The target is the 2-hydroxychromene-2-carboxylate isomerase/DsbA-like thioredoxin domain from Pseudomonas.

Target sequence: MGNVIHLAYDFINPWCWIGELNLRQAMAAAHRPRPIVYVPSRCAFDLPASHIEQGEYARRRFGSLARSRLFEAQITRAGQALGLRFAFERIERLVDSDPAHSLMLERAARGGDCAALFARIFRAYFCEGRDIGDARVLAELGGDGKREQERLLDYLRGGEGLAALQRHKCDAADWSGGVLPAFRIGDTRVSGAQPGALLARVLRDATVADAQVAHALG

Starting nanobody, numbered sequentially: QWQLVESGGGLVQAGGSLRLSCTASGFSVDFYRTGWYRQTAGNEREWVAAISTGGRTNYADSVKGRFTISRDNAKNTVYLQMNSLKPEDTAVYYCAAIDSGPWSGPYPTVYWGQGTPVTVSS

Predicted structure:
């Protein structure tokens, strides 16, 4: 428990990717490498995201495409400092992330490399514009060779992964408060894509972390 | 351009009812977690009720069973139906929308309305 860092995240929130990378840089700078447990969560959308065309999302969420592009530019700039090349223009839809979360749970259950899969799925969506809500796309991302890809496709189309996912989302809500990304480092909770310097201090001394938690709506 | 505008406040006798409205402009209200807070003089704002993007509702213990939050997406409006009002419910009521969704800033942001006063007389 105290040696493991929990990260509550959602694949449709690019700040979760940036936050995870900030954490990895902080662990290196503090000389405090620790395993990360990836805890599936969902940004506050109850409707399937795959039904929302990107332009419609931008207009409804931000009031205009122009305002949406200002936020995309902020994300892109933050990503450049981390070596990321966001390509929002390639993204056609806000997708349902539940299938991608189910693949992460399958990888964790096998003791596989969750960090590599996490990065691959984020890159596929935000850098390559691939539909990470699509089970075949996910099977290609997760599987080495055709047989493993077909096994993963069968898994993703089954219902087992979705049932397990629902329980994990409830657990994440208990400690994250619905704010993503969220980190649990020992007894300290950290909210948002905090700078690496703050995270490094938390890794060294749990008493200095001031998590930004949106407590406005219970 | 982005605004939350509350209405429906006023003076009411104990045991009475009021319906507060919060109309959003510049964005679609169902893309935000929205809700109501209230504030009395000399105190911090107190959370009252919230409705998620998907319509799930939550309430503070002090108002459960008496207050109902709802949303009309076509009118871009969130409502607070306040029944069985008590003098303790006297406050300025604020509508809030929390921006913690994808593709925004790195931290949640809360957007506030101007508030609508409610006075419950004994």
């Amino acid at each position: 428990m105290g040696n493991v860092i929990h990260l509550a995240y959602d694949f449709i929130n690019p700040w979760c990717w940036i936050g995870e990378l900030n954490l990895r840089q902080a662990m290196a700078a503090a000389h405090r490498p620790r395993p990360i447990v990836y805890v599936p969560s969902r940004c506050a959308f109850d409707l399937p995201a795959s039904h929302i065309e990107q332009g419609e999302y931008a207009r409804r969420r931000f009031g205009s495409l122009a305002r949406s592009r200002l936020f995309e530019a902020q994300i892109t700039r933050a990503g450049q400092a981390l070596g990321l090349r966001f390509a929002f223009e390639r993204i056609e839809r806000l997708v349902d992330s539940d299938p991608a979360h189910s693949l992460m749970l399958e990888r964790a259950a096998r003791g596989g490399d969750c960090a590599a899969l996490f990065a691959r799925i984020f890159r596929a969506y935000f850098c390559e514009g691939r539909d990470i809500g699509d089970a075949r796309v996910l099977a290609e991302l997760g599987g080495d060779g055709k047989r493993e890809q077909e096994r993963l496709l069968d898994y993703l189309r089954g219902g087992e992964g979705l049932a397990a996912l629902q329980r994990h989302k409830c657990d994440a809500a208990d400690w994250s408060g619905g704010v993503l990304p969220a980190f649990r480092i020992g007894d300290t909770r950290v909210s948002g894509a905090q700078p690496g310097a703050l995270l490094a201090r938390v890794l060294r001394d749990a008493t200095v972390a001031d998590a930004q938690v949106a407590h406005a709506l219970g | 351009q982005w605004q939350l505008v509350e209405s429906g406040g006023g003076l009411v006798q104990a045991g009475g009812s009021l319906r507060l409205s919060c109309t959003a402009s510049g964005f679609s209200v169902d893309f935000y977690r929205t809700g109501w807070y209230r504030q009395t003089a000399g105190n911090e704002r107190e959370w009252v009720a919230a409705i998620s993007t998907g319509g799930r509702t939550n309430y503070a213990d002090s108002v459960k069973g008496r207050f109902t939050i709802s949303r009309d997406n076509a009118k871009n409006t969130v409502y607070l139906q306040m029944n069985s009002l008590k003098p303790e419910d006297t406050a300025v009521y604020y509508c809030a929308a929390i921006d913690s969704g994808p593709w925004s800033g790195p931290y949640p942001t809360v957007y506030w309305g101007q508030g609508t006063p409610v006075t419950v007389s004994s």

Every structure and binding outcome here is computed rather than measured.

Does mutating the binder's S to W at position 28, S to Y at position 52, W to Y at position 103 and S to L at position 104 hurt binding? In the starting design, our first reference, S28 contacts target R60 and S52 grazes target D46. W103 sits among target P14, F62, F88 and F126 and hydrogen-bonds to the I12 backbone, while S104 contacts target W15, F62 and F71.

Yes, predicted binding falls sharply, so the reference stays. No reliable pose emerges to show which mutation is responsible.

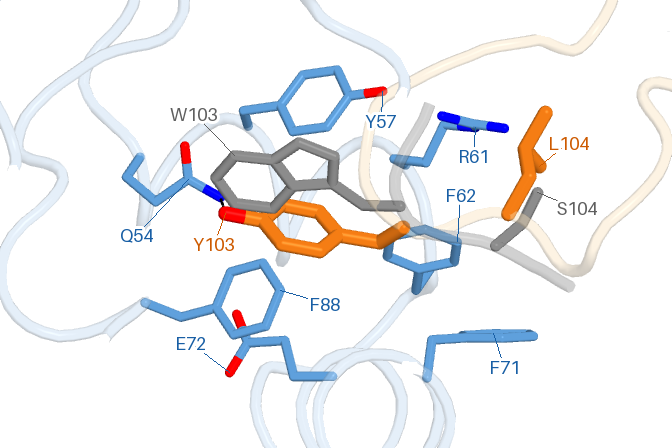
W to Y at position 103 and S to L at position 104 near target F62 and F71, with old side chains gray, new ones orange and target residues blue. Here and below, any dashes link polar atoms that lie close in one sampled model; the text counts only contacts that most of the models share.

How would you rate Y to F at position 32, S to G at position 100, G to W at position 101 and W to Y at position 103? Binder Y32 hydrogen-bonds to target R61, which the binder's S100 and G101 only brush. W103 occupies the target's largely hydrophobic pocket.

Beneficial, most likely: predicted binding improves, and this candidate becomes the reference. In a shifted pose, W101 lies against target Y57, F62 and F71, and G100 makes a backbone hydrogen bond with target F45. Y103 stays in the pocket and hydrogen-bonds to target Q54, while F32 loses the bonds to target R61. The added aromatic packing plausibly outweighs that loss, though no mutation is isolated.

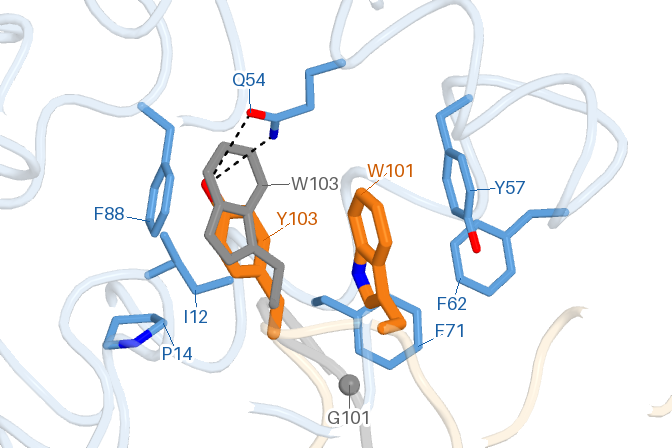
W to Y at position 103 and G to W at position 101, with target Y57, F62, F71 and F88.

Is it worth mutating F to Y at position 31, R to W at position 56, I to L at position 98 and W to Q at position 101? F31 rests on target Y57, R60 and R61, R56 pairs with target D46, and I98 touches target A44 and V179. W101 covers the target's aromatic patch.

Probably not; binding is predicted to fall steeply. The pose is uncertain, but giving up both a salt bridge and aromatic packing may explain the drop.

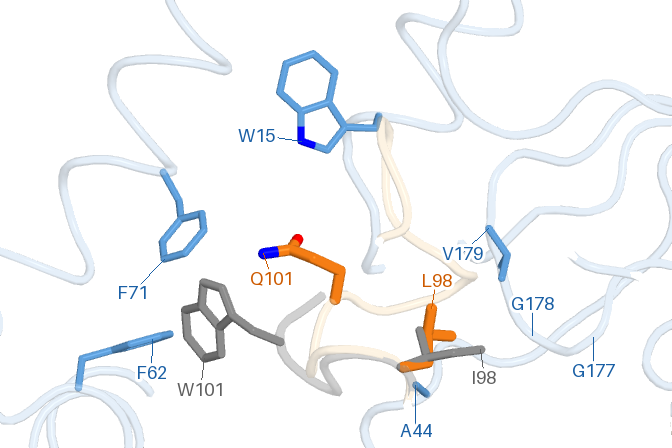
W to Q at position 101 and I to L at position 98, overlaid on the reference pose near target F62, F71 and V179.

Does binding suffer with R to K at position 33, T to M at position 53, D to R at position 99 and S to D at position 104? R33 and T53 hydrogen-bond to the target backbone at G177 and D46, respectively. D99 forms a salt bridge with target R61, and S104 skims target W15 and F71.

Yes, the prediction is far worse, with no dependable pose. One likely problem is that arginine at 99 replaces attraction to target R61 with repulsion.

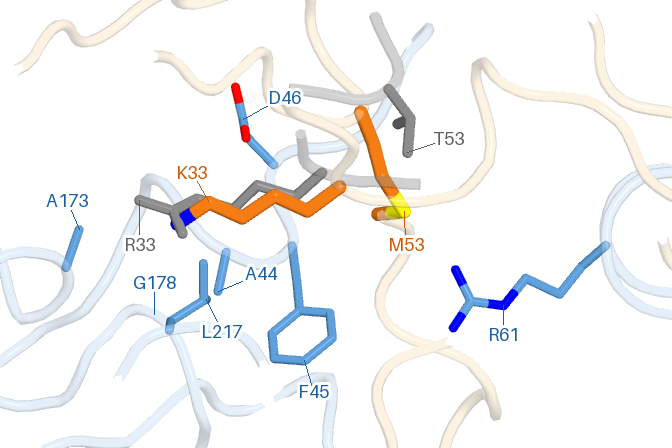
T to M at position 53 and R to K at position 33, with target A44, F45 and D46.

How do F to D at position 31, S to I at position 52, T to R at position 53 and I to T at position 98 rate? S52 and T53 hydrogen-bond to target D46, while F31 and I98 lean on target Y57 and V179, respectively.

Very harmful, the prediction suggests. New contacts cannot be assigned, but the candidate loses the CDR2 hydroxyls and makes hydrophobic positions polar, either of which could matter.

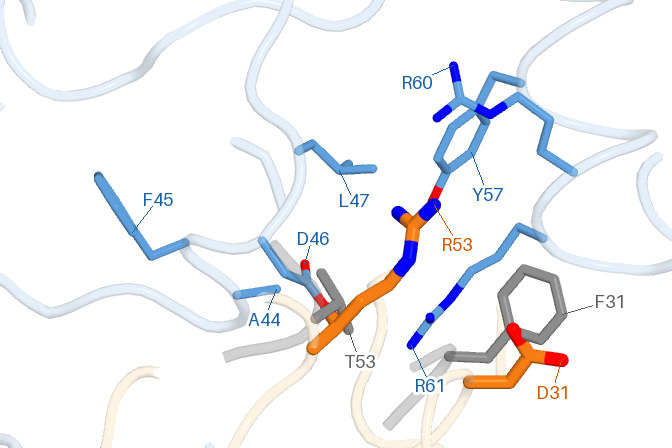
T to R at position 53 and F to D at position 31, with target F45, D46, Y57 and R60.

Would R to M at position 33, G to Q at position 54, G to H at position 100 and Y to L at position 103 pay off? R33 touches target A44 and G177, the glycine backbones bond to target D46 and F45, and Y103 fills the pocket.

Probably not; a large loss of binding is expected. With the pose unresolved, one can only infer that side chains crowd the glycine sites or that leucine fills the pocket poorly.

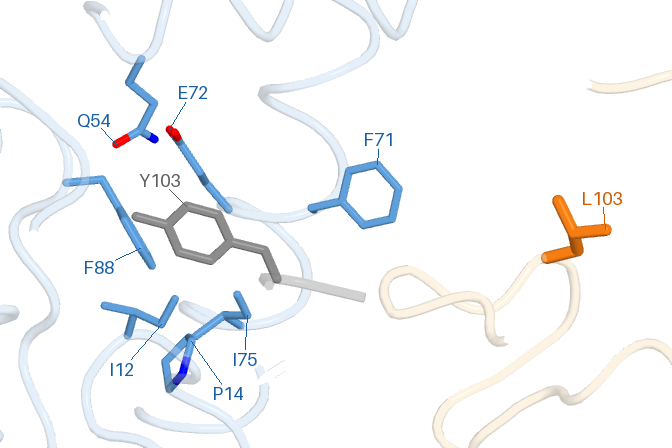
Y to L at position 103, overlaid on the reference pose among target P14, Q54 and F88.

Do S to Q at position 52, G to Y at position 100, G to H at position 105 and P to L at position 106 hurt binding? S52 bonds to target D46 and G100 to target F45. G105 grazes target W15, while P106 rests on it and bonds to the target's A193 backbone.

Yes, computed binding is much weaker, and the placement is unclear. Glycine permits unusual backbone angles and proline restricts them, so replacing both may reshape CDR3.

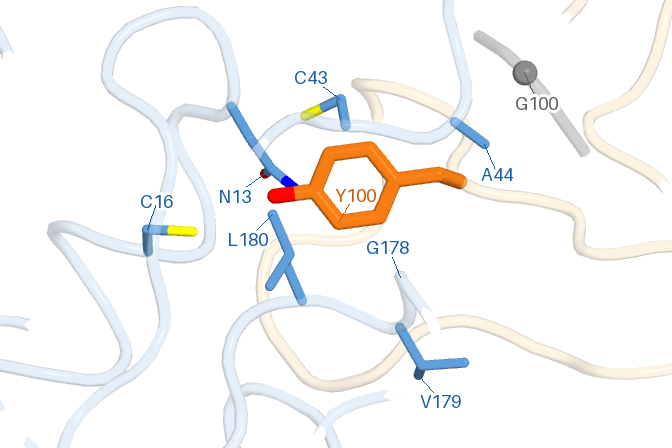
G to Y at position 100, overlaid on the reference pose near target C43, A44 and V179.

What is your verdict on T to K at position 53, G to I at position 100, G to W at position 105 and P to V at position 106? T53 and G100 contact target F45, while G105 and P106 lie beside target W15.

Most likely harmful, by a wide predicted margin. No trustworthy pose results, but the same CDR3 positions change again, which fits the concern about loop shape.

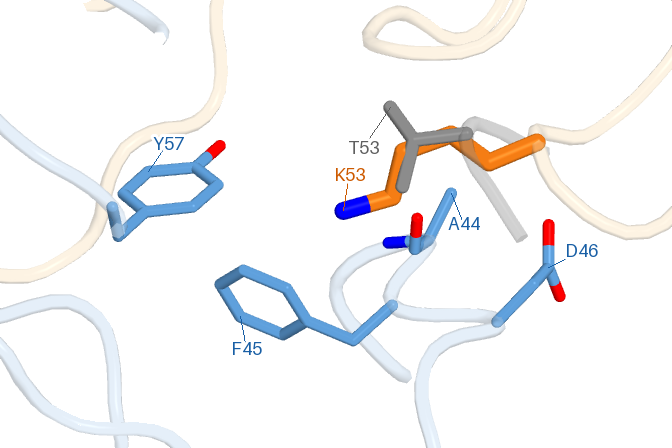
T to K at position 53, with target A44, F45 and D46.

Is there anything to gain from S to Q at position 52, W to S at position 101, S to I at position 104 and G to T at position 105? S52 bonds to target D46, W101 meets the aromatic patch, and S104 and G105 lightly touch target W15.

Probably not; predicted binding drops heavily. The contacts are unknown, though serine seems too small to replace tryptophan's broad ring.

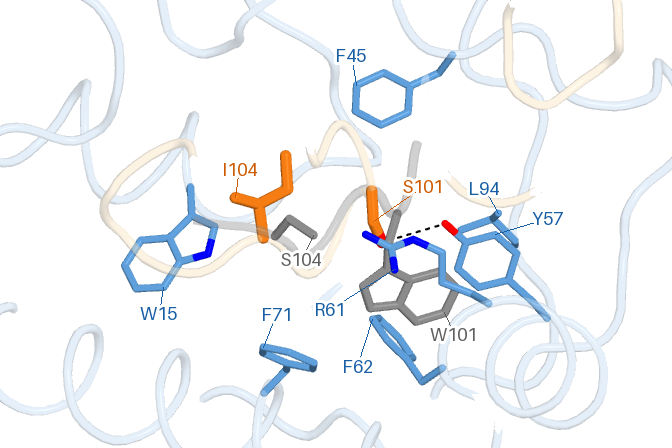
W to S at position 101 and S to I at position 104, with target W15, Y57, F62 and F71.

Is binding harmed by F to Y at position 31, R to D at position 33, W to G at position 101 and S to G at position 104? F31 and W101 both touch target Y57, R33 contacts target A44 and G177, and S104 brushes target F71.

Yes, severely in the prediction, which yields no clear pose. Removing W101 is again a suspect, as is reversing the charge at 33.

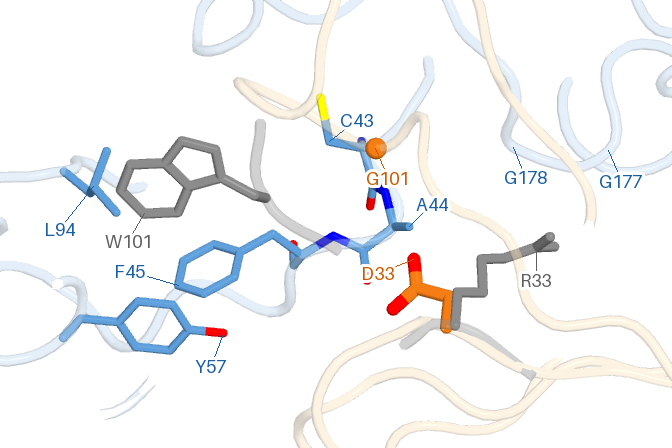
W to G at position 101 and R to D at position 33, overlaid on the reference pose near target A44, Y57 and G177.

How would you judge T to Y at position 53, D to W at position 99, Y to T at position 107 and P to L at position 108? In order, the old residues contact target F45, R61, Q194 and V179.

Harmful, most likely, with a large computed loss. The geometry is unsettled, but tryptophan cannot preserve the salt bridge to target R61, which may contribute.

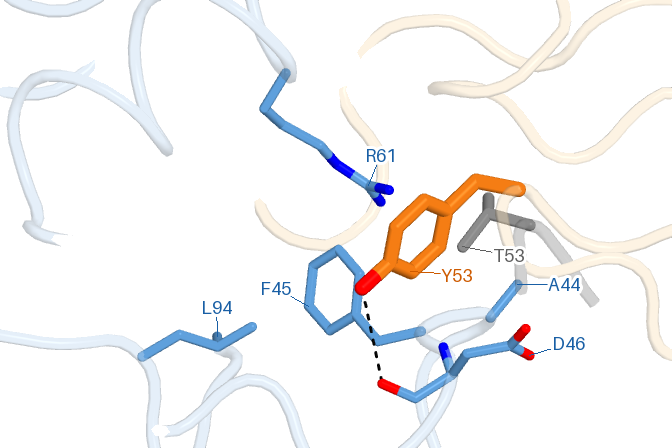
T to Y at position 53, with target F45, D46 and R61.

Are G to I at position 55, P to S at position 102, S to N at position 104 and P to Q at position 108 worthwhile? G55 has no lasting contact and S104 only slight ones. P102 nestles against target I12 and F45, and P108 against target V179.

Probably not; binding is expected to be far weaker. No firm pose is available, but polar replacements for the prolines could cost both rigidity and nonpolar contact.

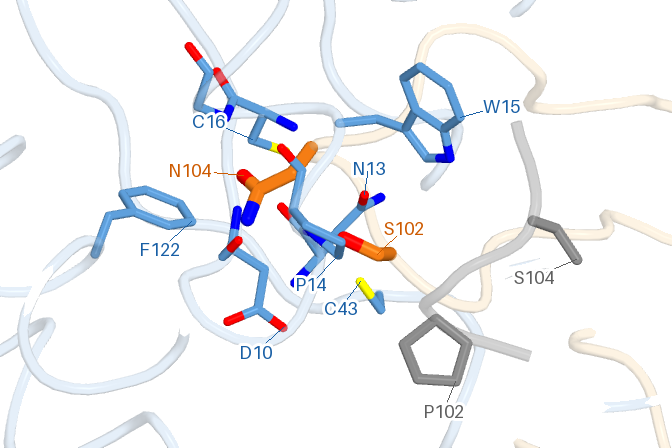
P to S at position 102 and S to N at position 104, overlaid on the reference pose near target N13, P14 and W15.

Does it hurt to mutate D to A at position 30, S to T at position 52, G to R at position 105 and P to H at position 106? D30 grazes target R60, S52 bonds to target D46, and G105 skims target W15. P106 engages target W15 and A193.

Yes, modelled binding is far worse. The pose shifts, with R105 taking over contact with target W15 and A193, while H106 and A30 find no steady partner. T52 still touches target D46 but lacks the hydrogen bond, and binder G100 and Y107 lose contacts with target F45 and Q194. The new interactions apparently fail to compensate.

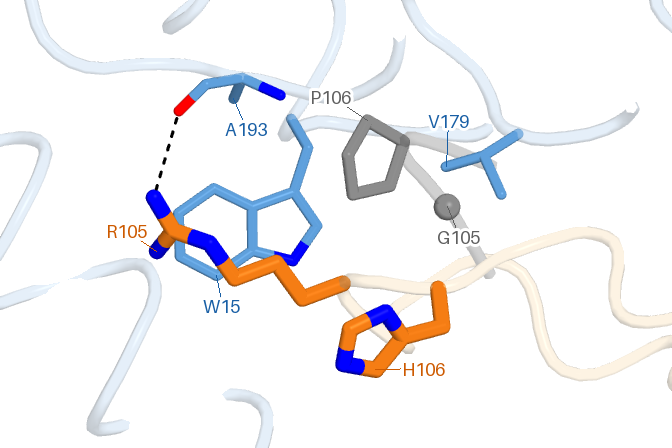
P to H at position 106 and G to R at position 105, with the reference overlaid on the new pose near target W15, V179 and A193.

What rating suits F to P at position 32, D to G at position 99, Y to R at position 103 and P to N at position 108? F32 brushes target R61, D99 pairs with it, Y103 occupies the pocket, and P108 touches target V179.

Strongly harmful, according to the prediction. Without a credible pose the cause is open, though burying arginine in a mostly hydrophobic pocket is probably costly.

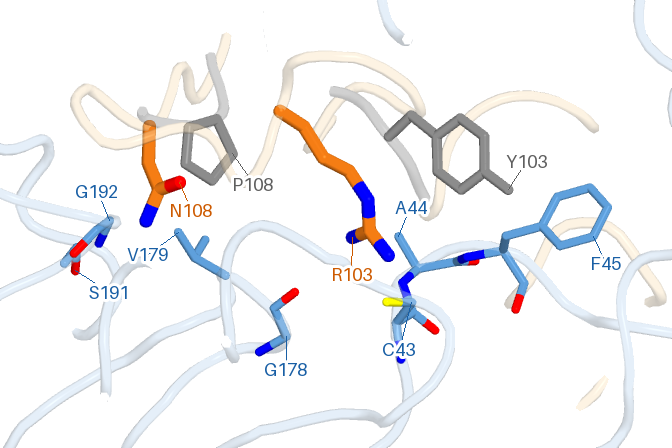
Y to R at position 103 and P to N at position 108, overlaid on the reference pose with target F45, V179 and G192.

Is it worth trying S to R at position 52, D to E at position 99, Y to W at position 103 and T to L at position 109? S52 bonds to target D46, D99 pairs with target R61, and Y103 bonds to target Q54 in the pocket. T109 has no stable contact.

Probably, yes. A gain in binding is predicted, and this candidate becomes the reference. R52 forms a salt bridge with target D46 and bonds to the C43 backbone, despite the like charge of target R42 nearby. E99 keeps its salt bridge, and L109 just reaches target R61. W103 bonds to the target's I12 backbone and touches P14, I75, F88, L94 and F126. The new charge pair and larger ring plausibly help, but their contributions cannot be separated.

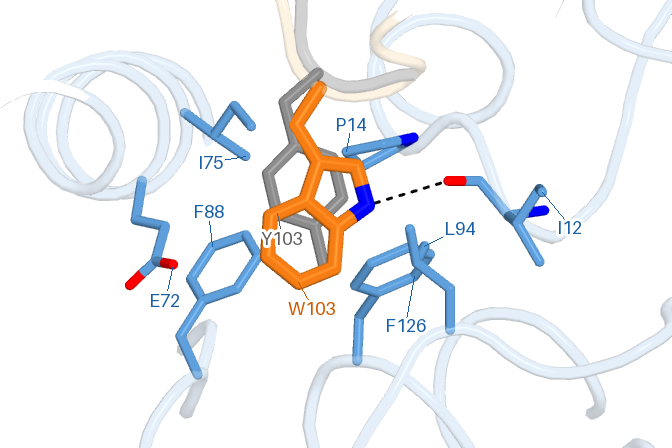
Y to W at position 103, with target I12, P14, F88 and F126.

Do F to D at position 31, R to W at position 33, R to N at position 56 and W to Y at position 103 weaken binding? F31 lies on target Y57, R60 and R61, R33 on target A44, and W103 in the pocket. The backbone of R56 bonds to target D46.

Yes, predicted binding falls greatly, leaving no reliable pose, and the reference stands. Tyrosine at 103 appears in an earlier improvement, so the other mutations, perhaps the loss of F31's ring, may matter more.

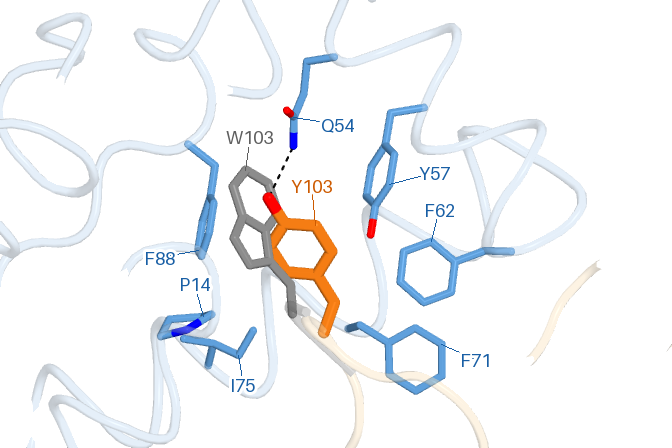
W to Y at position 103, with target P14, Q54, F71 and F88.

The best design is predicted to bind far better than the start. It carries Y to F at position 32, S to R at position 52, D to E at position 99, S to G at position 100, G to W at position 101 and T to L at position 109, with W103 restored.

Its sequence is: QWQLVESGGGLVQAGGSLRLSCTASGFSVDFFRTGWYRQTAGNEREWVAAIRTGGRTNYADSVKGRFTISRDNAKNTVYLQMNSLKPEDTAVYYCAAIEGWPWSGPYPLVYWGQGTPVTVSS

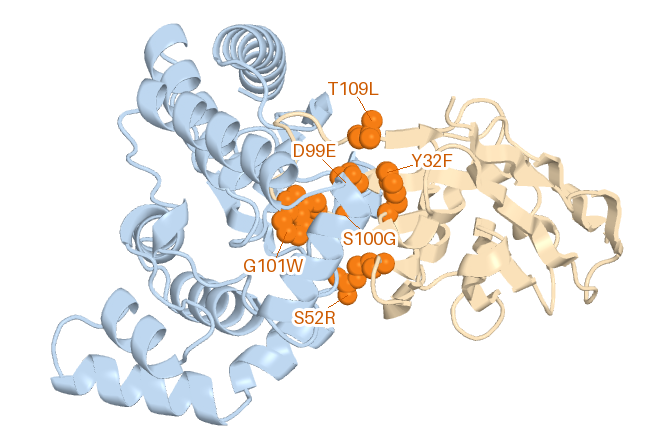
The final complex, with the target pale blue, the binder pale orange and side chains that differ from the start as orange spheres.

Because the mutations come in groups, preferences at single positions remain inferences. The predictions favor an aromatic CDR3, with tryptophan at 101 against target Y57, F62 and F71, and tryptophan at 103 in the pocket lined by target P14, F88 and F126, where tyrosine also fits. Around this core they favor phenylalanine at 31, an acidic side chain at 99 facing target R61, and arginine at 52 facing target D46, with binder T53 and G54 hydrogen-bonding alongside.

They also favor keeping the binder's glycines at 100 and 105 and prolines at 102, 106 and 108, which probably shape the loop. The changes they suggest avoiding are removing the rings at 31, 101 or 103, giving up the negative charge at 99, and putting bulky side chains in place of those glycines.